# A nanobody against the helices of a TolC family protein

A tyrosine sits in the middle of this helical site on a bacterial TolC family protein, with greasy side chains around it and charged ones farther out. What should a nanobody set against such a surface?

Target sequence: LGYERSKLNKINAEITKQQTDINLQQNIYQSYTNAKAALLRFNASNKSVEASQKAYDFAAKRYEAGLSNTLDLITNQNNLLRTKLDRLNNQFDYIFRIKLLEFYKGQGIKL

Starting nanobody: QVQLQESGGGLVQPGGSLRLSCAASGTIFSANVMGWYRQAPGKERELVASIGPRGYALYAESVEGRFTISRDNVKNTLYLQMNSLKPEDTAMYYCRDLDTDSWGQGTQVTVSS

Structure prediction before any mutation:
């Protein structure tokens, strides 16, 4: 009875360790997926800023030539600002996600 | 004042290799996320690779398996090893510190037969 109880305790401890290892691996994979997604959003927002910059530059040329009004210029300026702010948010989110991924990888190595 | 200086660009034949370097100063390089970008003539600047402070790297699909980003936190230097170069890799390559949003001046890579 004592021998069999000790054997079951060892088996239970091994199962618990195995489940902990699986959970850590899942956290690492989820963190990798989140970092990859954040990188894609950041890249997309870079393209949005580029397009909005071109649109603003064109609107500025039309305004300088007297072919448009101040409202058109300000509308394009505001859209450019919005895309730059969105890019800034996506940049910081990516920085956070990659540093979080490295934290989880450090935890996995040390366990 | 953050300063980033790229080097190692040049002319190379298709299938060849180059190693780019970026020396960083005026920043806490070892704590920052770093990246390489490139801009081909008439095209938008695009991210090629990025690397976290502890060395974990993510790559653009177009260069994965061919390019390797690395860093030396003692020398405050970022690297890009470019293998199996293609004409499509021809561009001005820029070093960027993503935490400070700082850019280098760029180094030209030209891949032609």
């Amino acid at each position: 009875l004592g021998y069999e109880r000790s054997k079951l305790n060892k088996i239970n401890a091994e199962i618990t360790k195995q489940q902990t290892d699986i959970n850590l691996q899942q956290n690492i994979y989820q963190s990798y997926t989140n970092a990859k997604a954040a990188l894609l959003r950041f890249n997309a927002s870079n393209k949005s800023v580029e397009a909005s910059q071109k649109a603003y530059d064109f609107a500025a040329k039309r305004y300088e030539a007297g072919l448009s009004n101040t409202l058109d210029l300000i509308t394009n300026q505001n859209n450019l600002l919005r895309t730059k702010l969105d890019r800034l948010n996506n940049q910081f989110d990516y920085i956070f996600r990659i540093k979080l991924l490295e934290f989880y990888k450090g935890q996995g190595i040390k366990l | 004042q953050v300063q980033l200086q790229e080097s190692g660009g040049g002319l190379v034949q298709p299938g060849g290799s180059l190693r780019l370097s970026c020396a960083a100063s005026g920043t806490i390089f070892s704590a920052n996320v770093m990246g390489w970008y490139r801009q081909a003539p008439g095209k938008e600047r695009e991210l090629v690779a990025s690397i976290g402070p502890r060395g974990y790297a993510l790559y653009a699909e177009s260069v994965e398996g061919r390019f390797t980003i690395s860093r030396d936190n003692v020398k405050n230097t970022l690297y890009l090893q470019m293998n199996s170069l293609k004409p499509e890799d021809t561009a001005m390559y820029y070093c960027r510190d993503l935490d400070t949003d700082s850019w280098g001046q760029g180094t030209q890579v030209t891949v032609s037969s």

Every structure and binding effect here is a model's prediction, and none is an experimental finding. Residues are numbered sequentially along each chain, not by an antibody scheme. Each mutant is made from the running best and compared with it, and replacements are always in the binder.

## The CDR2 and CDR3 loops

Up, down, or flat: predicted binding after R54->T and D99->T together?

Result: Down sharply, with no reliable binding pose. In the starting design, R54 in CDR2 packs against and hydrogen-bonds to the target's E102, while D99 in CDR3 forms a salt bridge with the target's K99. Threonine is short and uncharged, but this mutant cannot tell us which loss matters more.

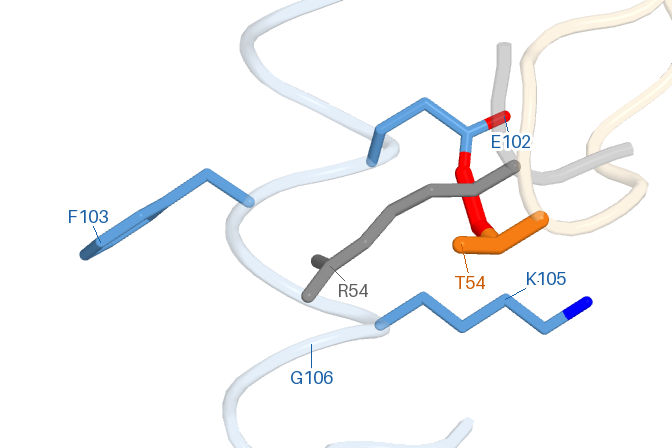
R54->T near the target's E102, F103 and K105, with the old side chain gray, the new one orange and target residues blue. These views use one predicted model apiece and draw its polar contacts as dashes; the discussion ignores those that don't recur across predictions.

Would L98->Y, in CDR3, leave the binder binding any differently from the running best?

Result: No, essentially no differently in the prediction. Like leucine, tyrosine packs against the target's Y94 and I95 and makes a backbone hydrogen bond to Q91. It also reaches the target's L39 and F42. Meanwhile, the binder's E44 stops packing against the target's E50 and sits near it, like charge to like charge, which may offset the gain. L98 stays.

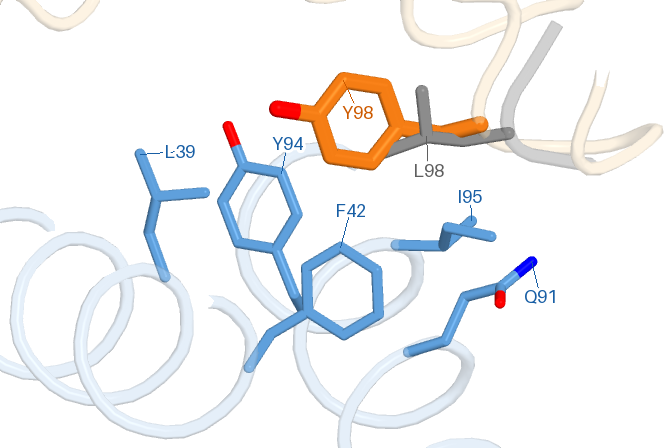
L98->Y among the target's L39, F42, Q91, Y94 and I95.

Is R54->Y likely to make the binder stickier toward the target?

Result: No, likely less sticky. Tyrosine keeps the packing and backbone hydrogen bond with the target's E102, but loses arginine's additional bond to that residue's backbone. A stiff, neutral ring may suit this acidic neighbor less than a flexible, positive chain does.

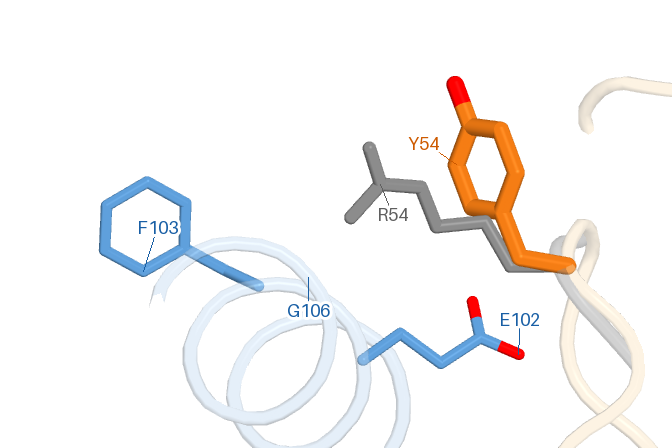
R54->Y beside the target's E102 and F103.

Up, down, or flat: modelled binding after Y56->V and L58->I, both in CDR2?

Result: Up. V56 keeps the tyrosine's contacts with the target's L101, E102 and K105, so a ring seems unnecessary there. I58 still packs against the target's A35 and Y94, but trades Y32 and K36 for the hydrophobic L39. The binder's E44 also gains contact with the target's K47. We cannot divide the credit between the replacements, and both enter the running best.

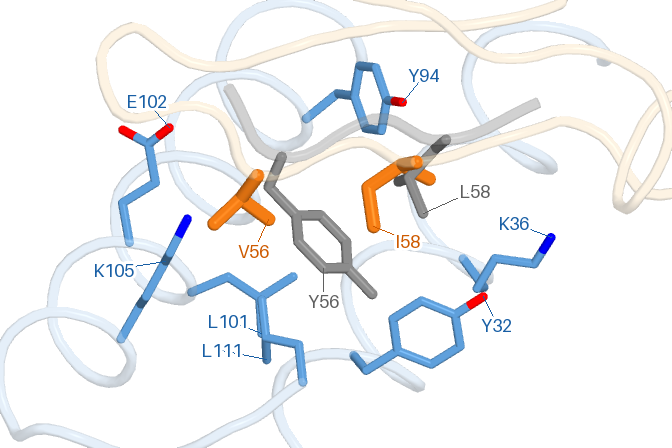
Y56->V and L58->I with the target's Y32, K36, Y94, L101, E102 and K105.

Would Y59->T, at the end of CDR2, change how the binder holds the target?

Result: No, predicted binding is about the same. Y59 only grazes the target's K36, while T59 makes a backbone hydrogen bond to it. That bond needs no particular side chain and brings no evident benefit, so Y59 stays.

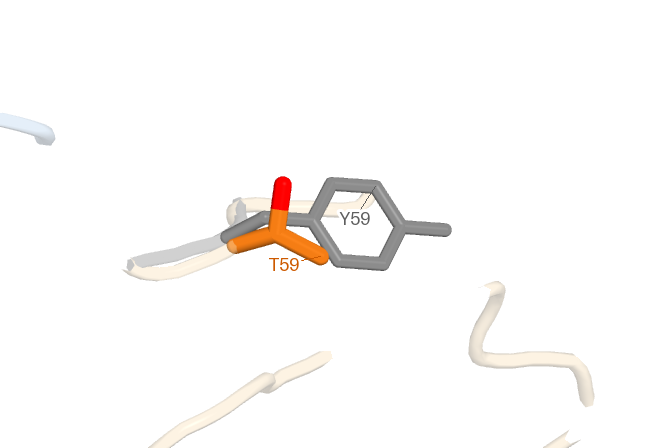
Y59->T, with no target residue close enough to be drawn.

Are P53->K and I58->Y together likely to make the binder stickier?

Result: No, likely far less sticky, and the model cannot place the binder with confidence. P53 lightly touches the target's E102, and I58 packs against A35, L39 and Y94. Losing proline could loosen the loop, and tyrosine could crowd the helices, but this pair does not separate those possibilities.

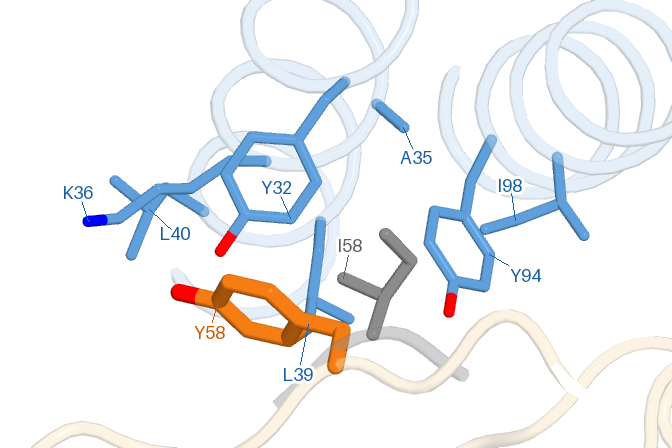
I58->Y near the target's A35, K36, L39 and Y94.

## Positions along CDR2

Up, down, or flat: computed binding after R54->G?

Result: Down. Glycine keeps the backbone hydrogen bond to the target's E102 and adds one to K105, but arginine's packing against E102 is gone. Backbone bonds apparently cannot make up for the side chain.

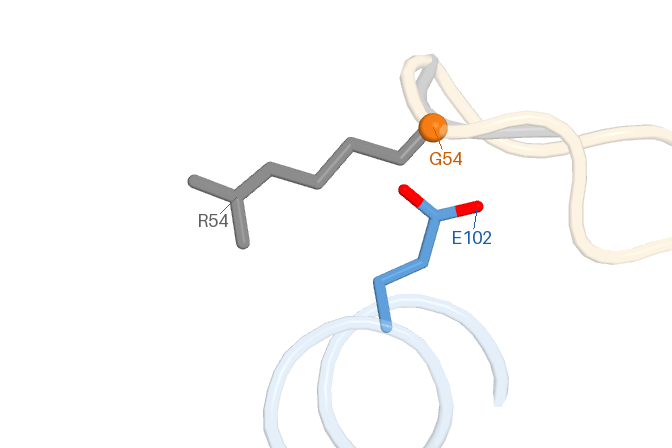
R54->G beside the target's E102.

Would I58->Y on its own leave binding any different from the running best?

Result: Yes, it is predicted to be far weaker, again without a trustworthy pose. This replacement is enough to do the damage without P53->K. Isoleucine fits against the target's A35, L39 and Y94, where a long ring with a polar tip probably lacks room.

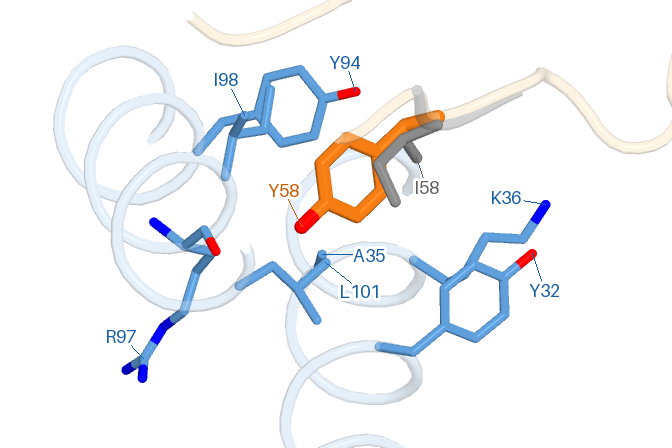
I58->Y laid onto the earlier design's pose, near the target's Y32, A35, Y94 and I98.

## The loops against the helix bearing Y94

Are G52->D in CDR2 and R96->N in CDR3 likely to make the binder stickier?

Result: No, likely much less sticky, and no convincing complex emerges. The binder's G52 just brushes the target's I98 and E102, and its R96 brushes F42 and Q91. Aspartate would bring bulk and negative charge close to E102, a plausible problem, though the effect of R96->N cannot be separated out.

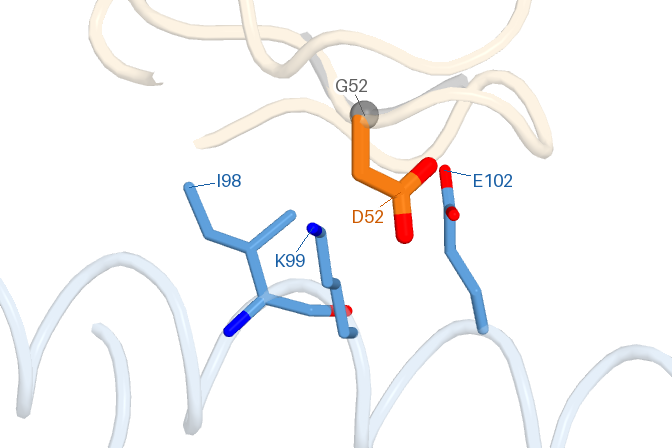
G52->D laid onto the earlier design's pose, beside the target's I98, K99 and E102.

Up, down, or flat: predicted binding after D99->W?

Result: Down. Aspartate packs against the target's I95 and pairs with the charge of K99. Tryptophan touches both and adds F92, while the binder's I58 picks up the target's I98. The salt bridge is lost, however, and it seems to be worth more than the extra packing.

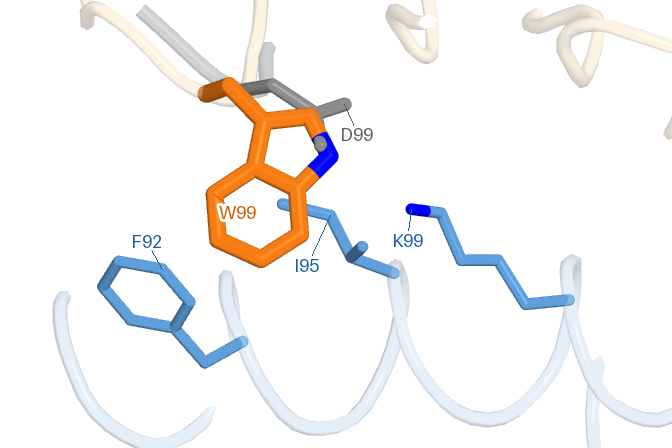
D99->W against the target's F92, I95 and K99.

Would L98->Y make any difference now that the running best carries V56 and I58?

Result: Yes, binding is predicted to be stronger. Tyrosine again adds the target's L39 and F42 to leucine's contacts with Q91, Y94 and I95. This time the binder's V33 also gains the target's Y94, and its Y37 gains N43, although its E64 loses a salt bridge to K36. The ring probably fills the hydrophobic patch more fully, with a payoff that depends on the rest of the interface. Y98 joins the running best.

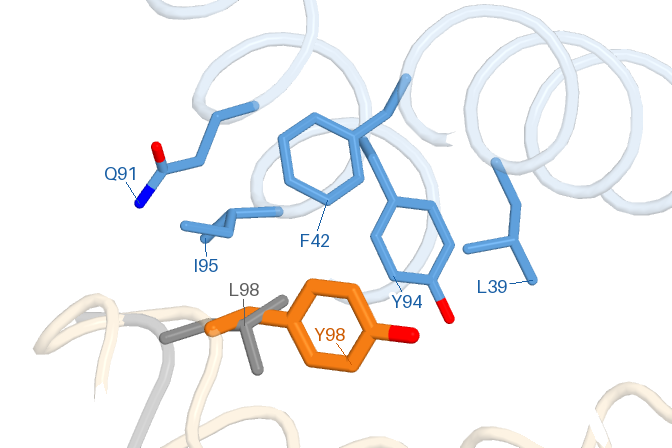
L98->Y with the target's L39, F42, Q91, Y94 and I95.

## CDR2 from E102 to A35

Is R54->K likely to make the binder stickier?

Result: No, likely unchanged. Lysine reproduces arginine's packing and backbone hydrogen bond with the target's E102, which suggests that either long, positive chain serves. Elsewhere, the binder's Y37 loses the target's N43 and its E44 comes near the like-charged E50, with little net effect. R54 stays.

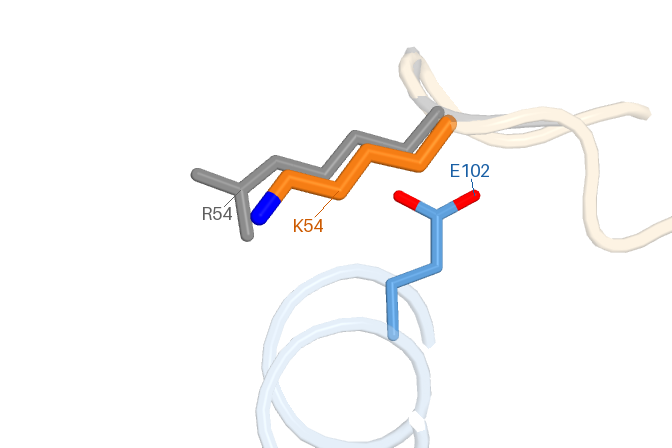
R54->K beside the target's E102.

Up, down, or flat: modelled binding after G52->L with R54->K?

Result: Far down, with no dependable pose. Since R54->K alone changes little, suspicion falls on the leucine. G52 lies right by the target's I98 and E102, and its sparse contacts may mean there is no space for a side chain.

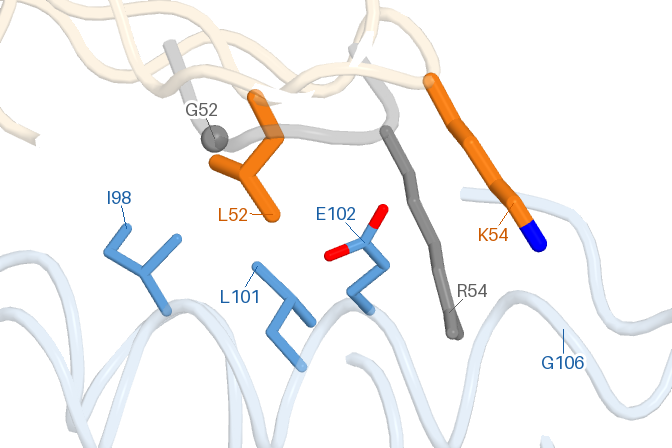
G52->L and R54->K near the target's I98, L101 and E102.

Would G52->Y alone leave the binder binding any differently?

Result: Yes, far more weakly by prediction, and the model again finds no firm placement. Every mutant with a side chain at 52 has lost its pose, whether that chain is acidic, aliphatic or aromatic. Glycine probably lets CDR2 lie close to the target's I98 and E102, or permits a bend the loop needs.

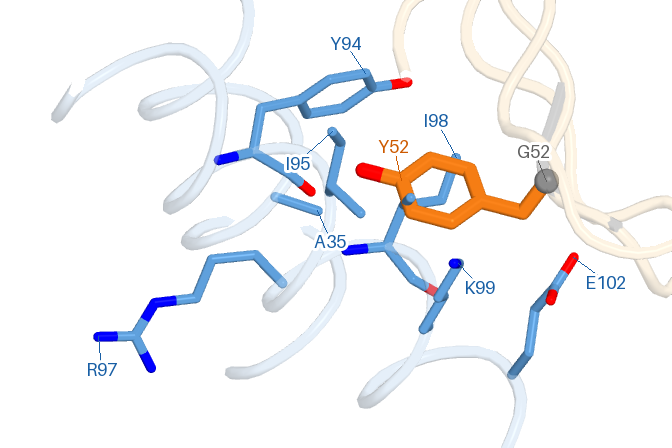
G52->Y laid onto the earlier design's pose, among the target's Y94, I95, I98, K99 and E102.

Is I58->V likely to make the binder stickier?

Result: No, likely far less sticky. In the running best, I58 packs against the target's A35, K36 and L39. Valine, one carbon smaller, only skims Y32, K36 and Y94, and the binder's E44 loses its salt bridge to the target's K47. With tyrosine also disfavored, this spot seems to demand a close match in size.

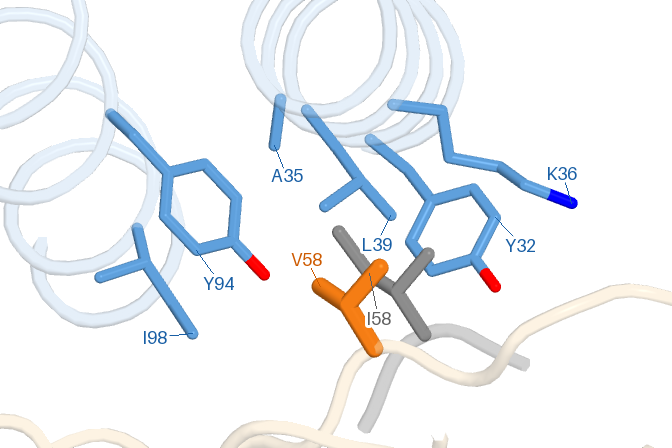
I58->V near the target's Y32, A35, K36, L39 and Y94.

## The base of CDR3

Up, down, or flat: predicted binding after R96->F?

Result: Up. Both side chains pack against the target's F42, but phenylalanine offers an uncharged ring, probably a better partner for that hydrophobic surface. The binder's D101 also gains a hydrogen bond to the target's Q91. F96 is carried forward.

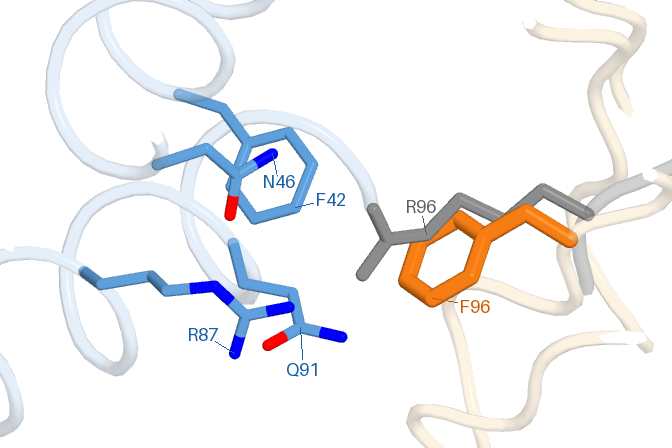
R96->F with the target's F42, N46, R87 and Q91.

## What this target wants

The best design overall carries Y56->V, L58->I, L98->Y and R96->F. It is predicted to bind far better than the starting nanobody, with a confidently modelled interface.

Final sequence: QVQLQESGGGLVQPGGSLRLSCAASGTIFSANVMGWYRQAPGKERELVASIGPRGVAIYAESVEGRFTISRDNVKNTLYLQMNSLKPEDTAMYYCFDYDTDSWGQGTQVTVSS

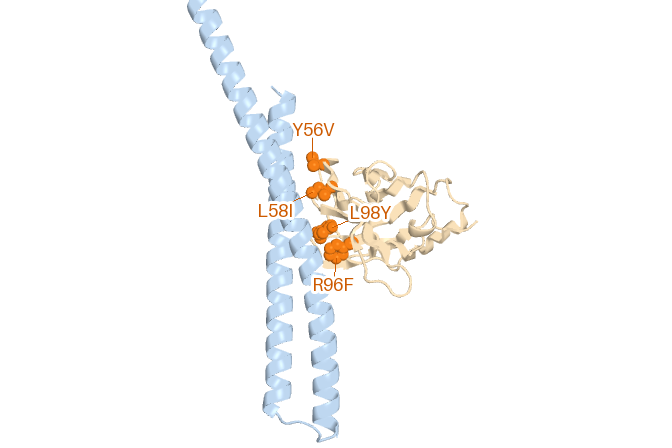
The whole final complex, with the target pale blue, the binder pale orange and the side chains that differ from the start as orange spheres.

The predictions favor a closely fitted hydrophobic center. Aromatic rings at binder positions 96 and 98 cover the target's F42, with Y98 extending to L39, Y94 and I95. Position 58 suits a medium aliphatic chain such as isoleucine, against the target's A35 and L39, and valine suffices at 56. The binder's V33, L47 and S50 also meet this center, though none is tested here.

Around the center, the predictions favor complementary charge: aspartate at 99 for the target's K99, and arginine or lysine at 54, where CDR2's backbone grips the target's E102. The final model also pairs the binder's E44 and D101 with the target's K47 and R87.

They argue against replacing G52, putting tyrosine or valine at 58, putting tyrosine or glycine at 54, and trading the salt bridge at 99 for bulk.